The target is a bacterial cytoplasmic protein.

Target sequence: MKKIVFLLEEPSMKVLLDNLLPRLLSSLEIDTSEVSFKTIPHEGKQDLEKSIPRKLRAWREPGVRFIIVRDQDGADCIRLKKRLYQLCVDAGRDDSVVRIACNELESWFLGDLGAVAAAYNKPEIARLKNKAKFREPDNLSNAAQELKRLIPRYQKLKGARLIAPYIDYRRNHSNSFLILVEGIVRAIGSWR

Starting antibody Fv, numbered sequentially along each chain: VH: EVQLQQSGAELVRPGALVKLSCKASGFTFTKYLIHWVKQRPEQGLEWIGRIFAGDGDTIYDPKFQGKASITADTSSNTAYLQLSSLTSEDTAVYYCARLPPLADGYAFEYWGQGTSVTVSS VL: DIQMTQSPASLSVSVGETVTITCRASENIDKYLAWYQQKQGKSPQLLVYAADTLKDGVPSRFSGSGSGTQYSLKINSLQSEDFGNYYCQHFSNFFIWTFGGGTKLEIK

Modelled complex:
């Protein structure tokens, strides 16, 4: 059995992935006995970055790969990805995957306004998916604020719980979400 | 207006290396995937691979592993396709294309004009 | 890997005729299929995405259909500008883009 361990910047990423990952395996027709997932949330980017070398060095289970997920949060993605990957290499895990949410997690929710509409029972929101700013959610510097403008009661953790069941990775307008899912699929595929 | 401007035609010898360019304008380069597609004379289209310009992540069709190398330069908004160990099988027109924001289809809405590569001994 | 079989390979027809081009996938591709037109010396141009959604600006004489493993592009009342090459394209769950072999549409 292969194991993929996710080190996540925040709890809402765990909520999303815990819902998404079983559905991803089902869509790939992969038996759940072949691959297991562990999602480890953190309390922000500093906590995550301290955790990477500690967890990667200490993990003794064979057949484990690590996927690091962090918000861009205004950083230079190339430099950020290189720096995080170097932490993995220095910890002896050069097969690790680093993924950046552009610019923040809410870009992934805004990439699927059908999912947002279903989660909050507001079908009029789904009709916004073709508006210029929602066709390119990774361009939004304030995705959380935009989502809160559409859903005033939106809260990060509760929102992830409500939206995640409706997220369809194959219809999402966020390219940073696309490459996250792609990275997971490739990590699975490299063992098959 | 989204534009992908490709470099000019190449005439090269077998065993050589060539590097093709695709300069992007009209969109935020670092937020998009740039794809490369091969078309041999009187033959169909073949997907080579893609790069996410924002972090440099690449994927290749297995047929092009070891043949193709895709890179991006964010300071010039340019993606590159490098082809190594050229043979006559590499004689083709090479296109860059952008994945559209219309995720339901994952279709290529924007194409460069193509770059002709001729491998001749 | 998903194989895309496009047929016919070539077709010679007259202006005003109706044609159908087909793509068969080796497995269910769940409407993740696009159609392109390529005229001599030009880049491919998107006609249809998501199997049946016509791109804005494409004439209504073009239509896409299909589900599962069988997909079609139909061109009603052909015009002189419709001659050229046509390709289907699939996006796989393994993040591979696959083109069909193409159909050359020639004037009779």
């Amino acid at each position: 059995m292969k194991k993929i361990v996710f080190l996540l910047e925040e709890p809402s990423m765990k909520v999303l992935l815990d819902n998404l990952l079983p559905r991803l395996l089902s869509s790939l027709e992969i038996d759940t006995s072949e691959v297991s997932f562990k999602t480890i949330p953190h309390e922000g980017k500093q906590d995550l970055e301290k955790s990477i070398p500690r967890k990667l060095r200490a993990w003794r289970e064979p057949g484990v790969r690590f996927i690091i997920v962090r918000d861009q949060d205004g950083a230079d993605c190339i430099r950020l990805k290189k720096r995080l990957y170097q932490l993995c290499v220095d910890a002896g895990r050069d097969d690790s995957v680093v993924r950046i949410a552009c610019n923040e997690l809410e870009s992934w929710f805004l990439g699927d306004l059908g999912a947002v509409a279903a989660a909050y029972n507001k079908p009029e929101i789904a009709r916004l998916k073709n508006k210029a700013k929602f066709r390119e959610p990774d361009n939004l510097s304030n995705a959380a604020q935009e989502l809160k403008r559409l859903i005033p009661r939106y809260q990060k953790l509760k929102g992830a719980r409500l939206i995640a069941p409706y997220i369809d990775y194959r219809r999402n307008h966020s390219n940073s979400f696309l490459i996250l899912v792609e990275g997971i699929v490739r990590a699975i595929g490299s063992w098959r | 207006e989204v534009q992908l401007q490709q470099s000019g035609a190449e005439l090269v010898r077998p065993g050589a290396l060539v590097k093709l360019s695709c300069k992007a304008s009209g969109f935020t380069f670092t937020k998009y995937l740039i794809h490369w597609v091969k078309q041999r004379p009187e033959q169909g289209l073949e997907w080579i691979g893609r790069i996410f310009a924002g972090d440099g992540d690449t994927i290749y069709d297995p047929k092009f592993q070891g043949k193709a190398s895709i890179t991006a330069d964010t300071s010039s908004n340019t993606a590159y396709l490098q082809l190594s160990s050229l043979t006559s099988e590499d004689t083709a027109v090479y296109y860059c294309a952008r994945l559209p924001p219309l995720a339901d289809g994952y279709a290529f809405e924007y194409w460069g004009q193509g770059t002709s590569v001729t491998v001749s001994s | 890997d998903i194989q895309m079989t496009q047929s016919p390979a070539s077709l010679s027809v007259s202006v005003g005729e109706t044609v159908t081009i087909t793509c068969r996938a080796s497995e269910n591709i769940d409407k993740y299929l696009a159609w392109y037109q390529q005229k001599q010396g030009k880049s491919p141009q998107l006609l249809v995405y998501a199997a049946d959604t016509l791109k804005d600006g494409v004439p209504s004489r073009f239509s896409g259909s299909g589900s599962g493993t069988q997909y079609s592009l139909k061109i009603n009342s052909l015009q002189s500008e419709d001659f050229g090459n046509y390709y289907c394209q699939h996006f796989s769950n393994f993040f591979i883009w696959t083109f069909g072999g193409g159909t050359k549409l020639e004037i009779k």

All structures and outcomes here are computed predictions about the binding interface, not measurements.

Step 1 combines VH G54E + P101S + D104Y with VL F95Y, and predicted affinity is far lower. The complex cannot be modelled reliably, so no new contacts explain the drop. In the starting template, VL F95 lies against target helix residues L178, V181, E182 and V185. A hydroxyl may suit this largely nonpolar patch poorly, but any of the substitutions could be responsible.

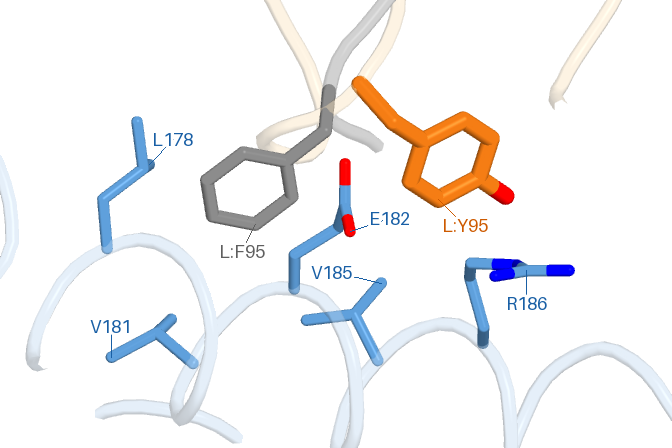
VL F95Y by target L178, V181, E182 and V185, with the old side chain gray, the new one orange and target residues blue. Throughout, dashed lines are the polar contacts of just the one model drawn; some don't hold up in repeat predictions, and the text doesn't count them.

Step 2, VH Y32F + D55H + A103T with VL F94M, is predicted to diminish binding. VH F32 lacks the hydroxyl that hydrogen-bonded to target E136. VH H55 touches more of the target but gives up the salt bridge to K81, and VH D57 loses its bridge to target R186. VH T103 and VL M94 both make narrower contact than before. The lost polar pairings are a plausible cause.

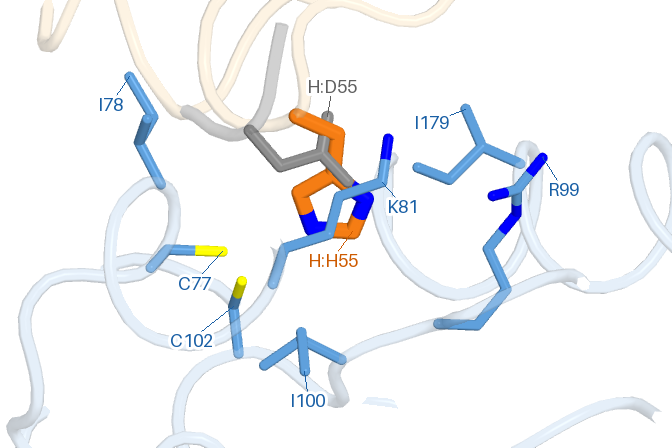
VH D55H near target C77, K81, R99 and I179.

With VL Y32V in step 3, predicted affinity is essentially unchanged. The CDR-L1 tyrosine rests against target R170, whereas valine makes no consistent contact, suggesting that this pairing contributes little. The starting design remains the template.

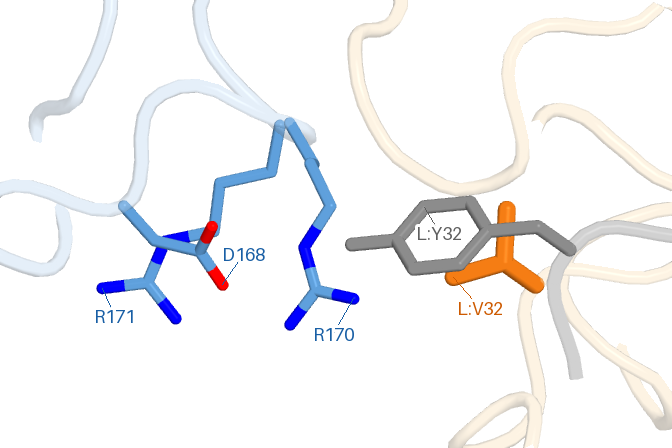
VL Y32V beside target D168, R170 and R171.

Step 4 makes VL F95V, and the modelled interaction gets weaker. Valine in this CDR-L3 position reaches target V185 and R186 but leaves L178, V181 and E182. Neighboring VL F94 also loses target L28. Hydrophobicity alone seems insufficient without the ring's breadth.

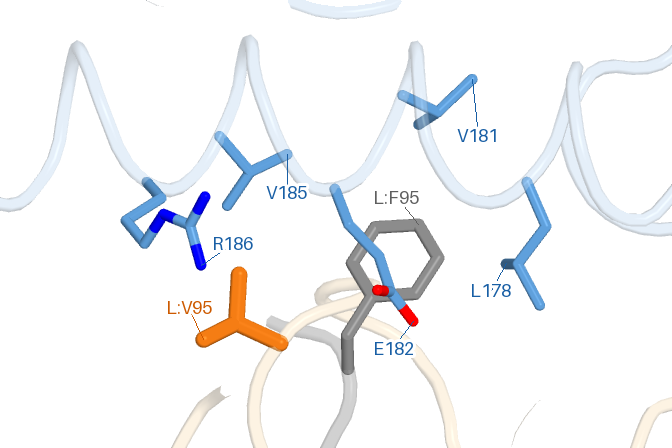
VL F95V with target L178, V181, E182, V185 and R186.

Step 5, VH F52Y + D57E + Y106F with VL F95Y, is predicted to diminish binding sharply. No dependable bound arrangement emerges. The substitutions alter residues that contact target I179, the basic K81/R99/R186 cluster, the loop at R170 and the patch around V181. VL F95Y is shared with step 1, which makes it suspect without isolating it.

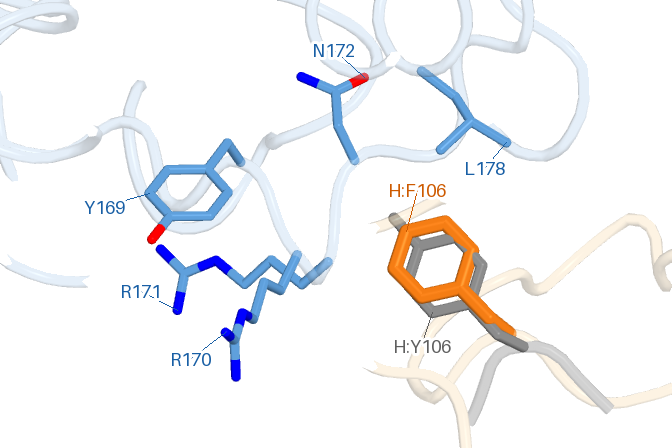
VH Y106F near target Y169, R170 and L178.

VH F52S in step 6 lowers predicted affinity. Serine still touches target I179, and VH L33 now does too, but the backbone hydrogen bond between VH G54 and target I78 disappears. A small polar residue in this part of CDR-H2 probably covers the isoleucine less well than a ring does.

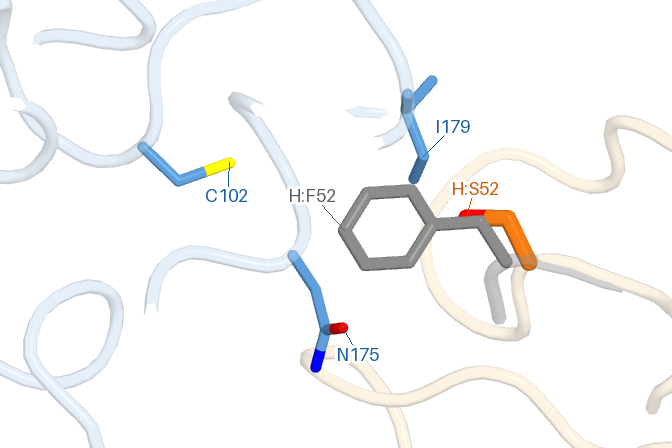
VH F52S with target C102, N175 and I179.

In step 7, VH I59F + Y106F makes the modelled interaction much stronger and becomes the template. VH F59 meets target E182 and R186 as isoleucine did, perhaps offering their long side chains a broader surface. VH F106 stays against target R170 and L178 but loses its hydrogen bonds to the Y169 and R170 backbone. The bond from VH G54 to target I78 and the salt bridge from VL D30 to target R170 also go. These contacts do not explain the gain, and neither substitution is tested alone.

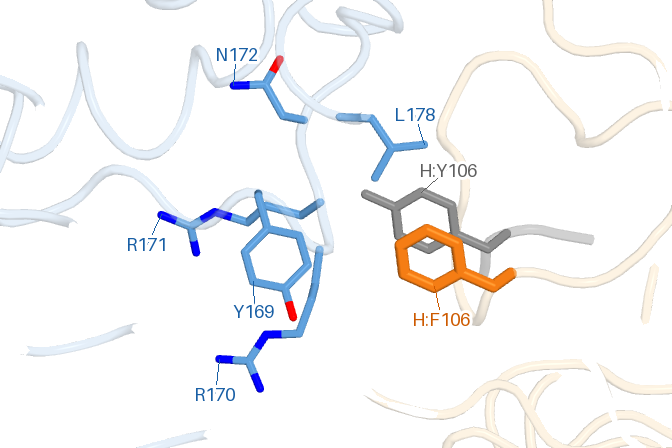
VH Y106F alongside target Y169, R170 and L178.

Step 8 introduces VH G54M + L99Q with VL N93K + F94Y, and predicted affinity is higher. Where glycine only grazed the target, VH M54 lies against Q72, C77 and C102, a reasonable setting for a flexible nonpolar chain. VH Q99 just brushes target L178. VL K93 trades a hydrogen bond to the target S27 backbone for contact with L28, while VL Y94 keeps L28 and loses V185. In CDR-H3, VH P101 gains target H173 and VH L102 gains Y169 and R170. The added packing may account for the improvement, and all four substitutions enter the template.

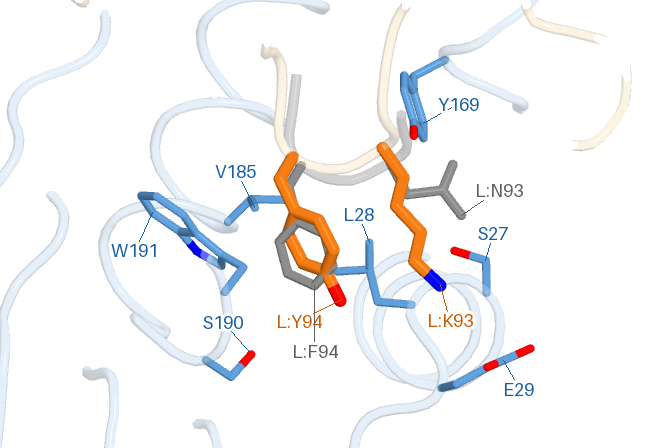
VL N93K + F94Y near target S27, L28, V185 and W191.

The modelled interaction gets much weaker in step 9, with VH F52I + P101L. VH I52 retains target I179 but not the ring's contacts with N175 and S176. VH L101 shifts from target H173 to E136, and VH L102 leaves Y169 and R170. Removing the rigid proline may reshape CDR-H3, though its effect cannot be separated from losing the ring.

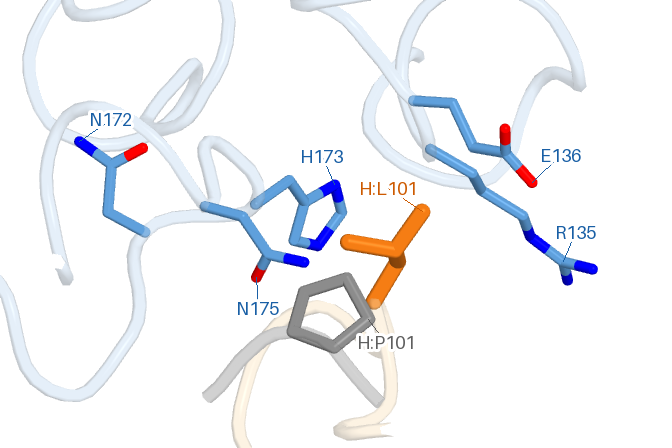
VH P101L among target R135, E136 and H173.

Step 10 is VL F95N, for which predicted affinity is far lower. Phenylalanine spans target Y169, L178, V181, E182 and V185; asparagine keeps only E182. VH A103 also loses its backbone hydrogen bond to target N172. Together with step 4, this suggests the patch needs a side chain that is both large and nonpolar.

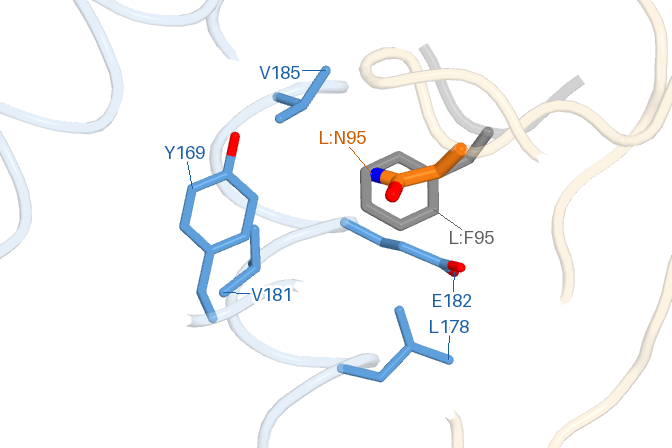
VL F95N facing target Y169, L178, V181, E182 and V185.

VH L102I with VL K93L, in step 11, is predicted to diminish binding. VH I102 holds target R170 and L178 but loses Y169. VL L93 moves from target L28 to Y169 and E182, while VL F95 loses Y169. The new leucine may be displacing better-fitting partners of that tyrosine.

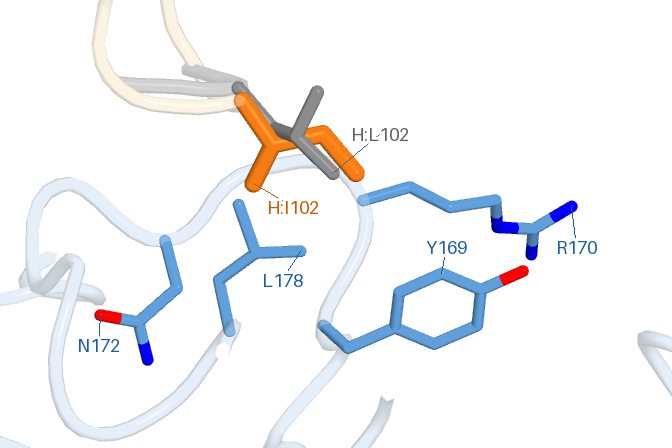
VH L102I by target Y169, R170 and L178.

For step 12, VL Y32I, the modelled interaction gets weaker. Isoleucine engages target R170, which the tyrosine scarcely reaches in this template, and VL D30 regains its salt bridge there. However, VH L102 loses target Y169 and R170, and VH A103 loses its bond to N172. Since valine was neutral on the earlier template, the cost may lie in disturbing the CDR-H3 contacts formed since then.

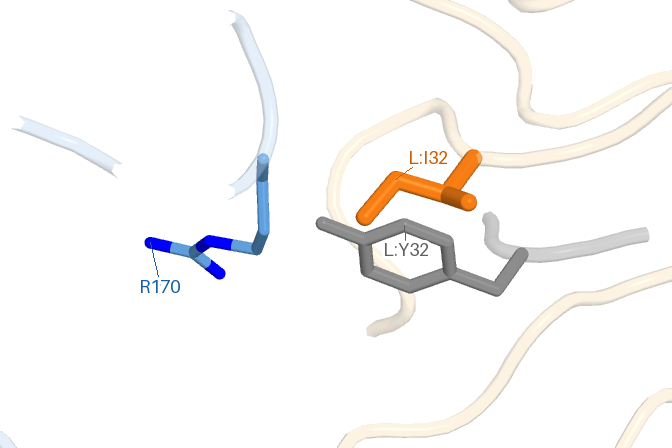
VL Y32I next to target R170.

Step 13, VH K31A, is predicted to boost binding and is carried into the template. The CDR-H1 lysine contacted target D138 and N139 and hydrogen-bonded to the D138 backbone. Alanine sits against target E136 instead and keeps the main-chain hydrogen bond to N175. VH M54 now reaches target D138, VH D57 lies against K81, and VH F59 regains E182, so the smaller residue may let CDR-H2 settle closer.

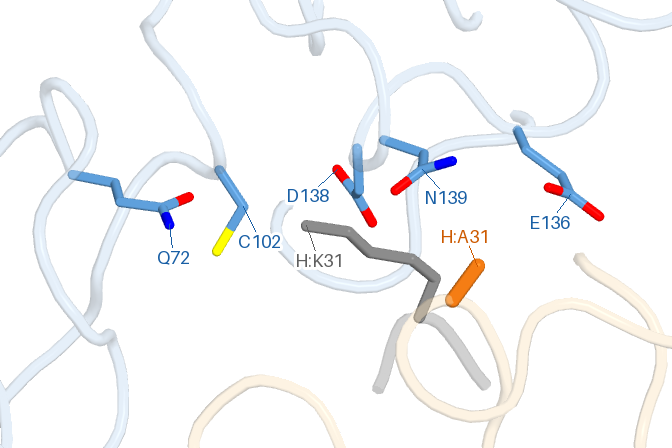
VH K31A near target E136, D138 and N139.

With VH Y32L + F59W in step 14, predicted affinity is far lower. VH L32 abandons target E136 and only skims N175. VH T28 also loses its hydrogen bond to E136, and a new salt bridge from VH R98 evidently does not compensate. VH W59 has the same partners as phenylalanine, target E182 and R186, so the tyrosine's removal is the more visible loss, although the larger ring could contribute.

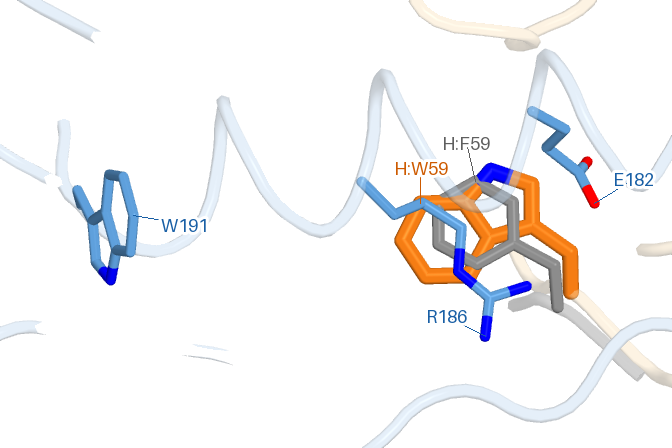
VH F59W with target E182, R186 and W191.

The best design is the template from step 13, with VH K31A + G54M + I59F + L99Q + Y106F and VL N93K + F94Y. Its interface is modelled with confidence, and its predicted affinity is far higher than that of the starting Fv.

Final sequence: VH: EVQLQQSGAELVRPGALVKLSCKASGFTFTAYLIHWVKQRPEQGLEWIGRIFAMDGDTFYDPKFQGKASITADTSSNTAYLQLSSLTSEDTAVYYCARQPPLADGFAFEYWGQGTSVTVSS VL: DIQMTQSPASLSVSVGETVTITCRASENIDKYLAWYQQKQGKSPQLLVYAADTLKDGVPSRFSGSGSGTQYSLKINSLQSEDFGNYYCQHFSKYFIWTFGGGTKLEIK

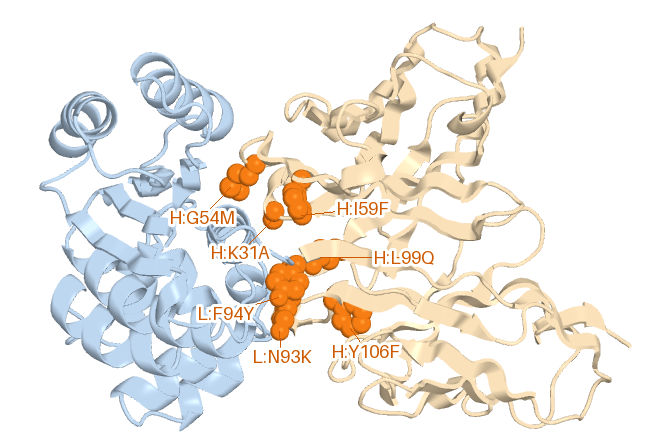
The whole final complex, with the target pale blue, the binder pale orange and side chains that differ from the start as orange spheres.

The predictions favor broad nonpolar coverage of the target helix from N175 to R186: phenylalanine at VL 95 over L178, V181 and V185, and at VH 52 over I179. They also favor phenylalanines at VH 59 and 106, supported only as a pair, and a small residue at VH 31. VH M54, against target C77 and C102, is favored as part of a group.

The best model retains VH Y32 hydrogen-bonded to target E136, acidic VH D55 and D57 facing the target's basic cluster, and VH R50 paired with target E182. VH P101, L102 and A103 follow the target loop from Y169 to H173.

The predictions argue against smaller side chains at VH 52 or VL 95, and against gaining contact with target R170 at the expense of CDR-H3. Tyrosine at VL 95 and replacements of VH Y32 or P101 also appear unfavorable, though these are seen only in combinations.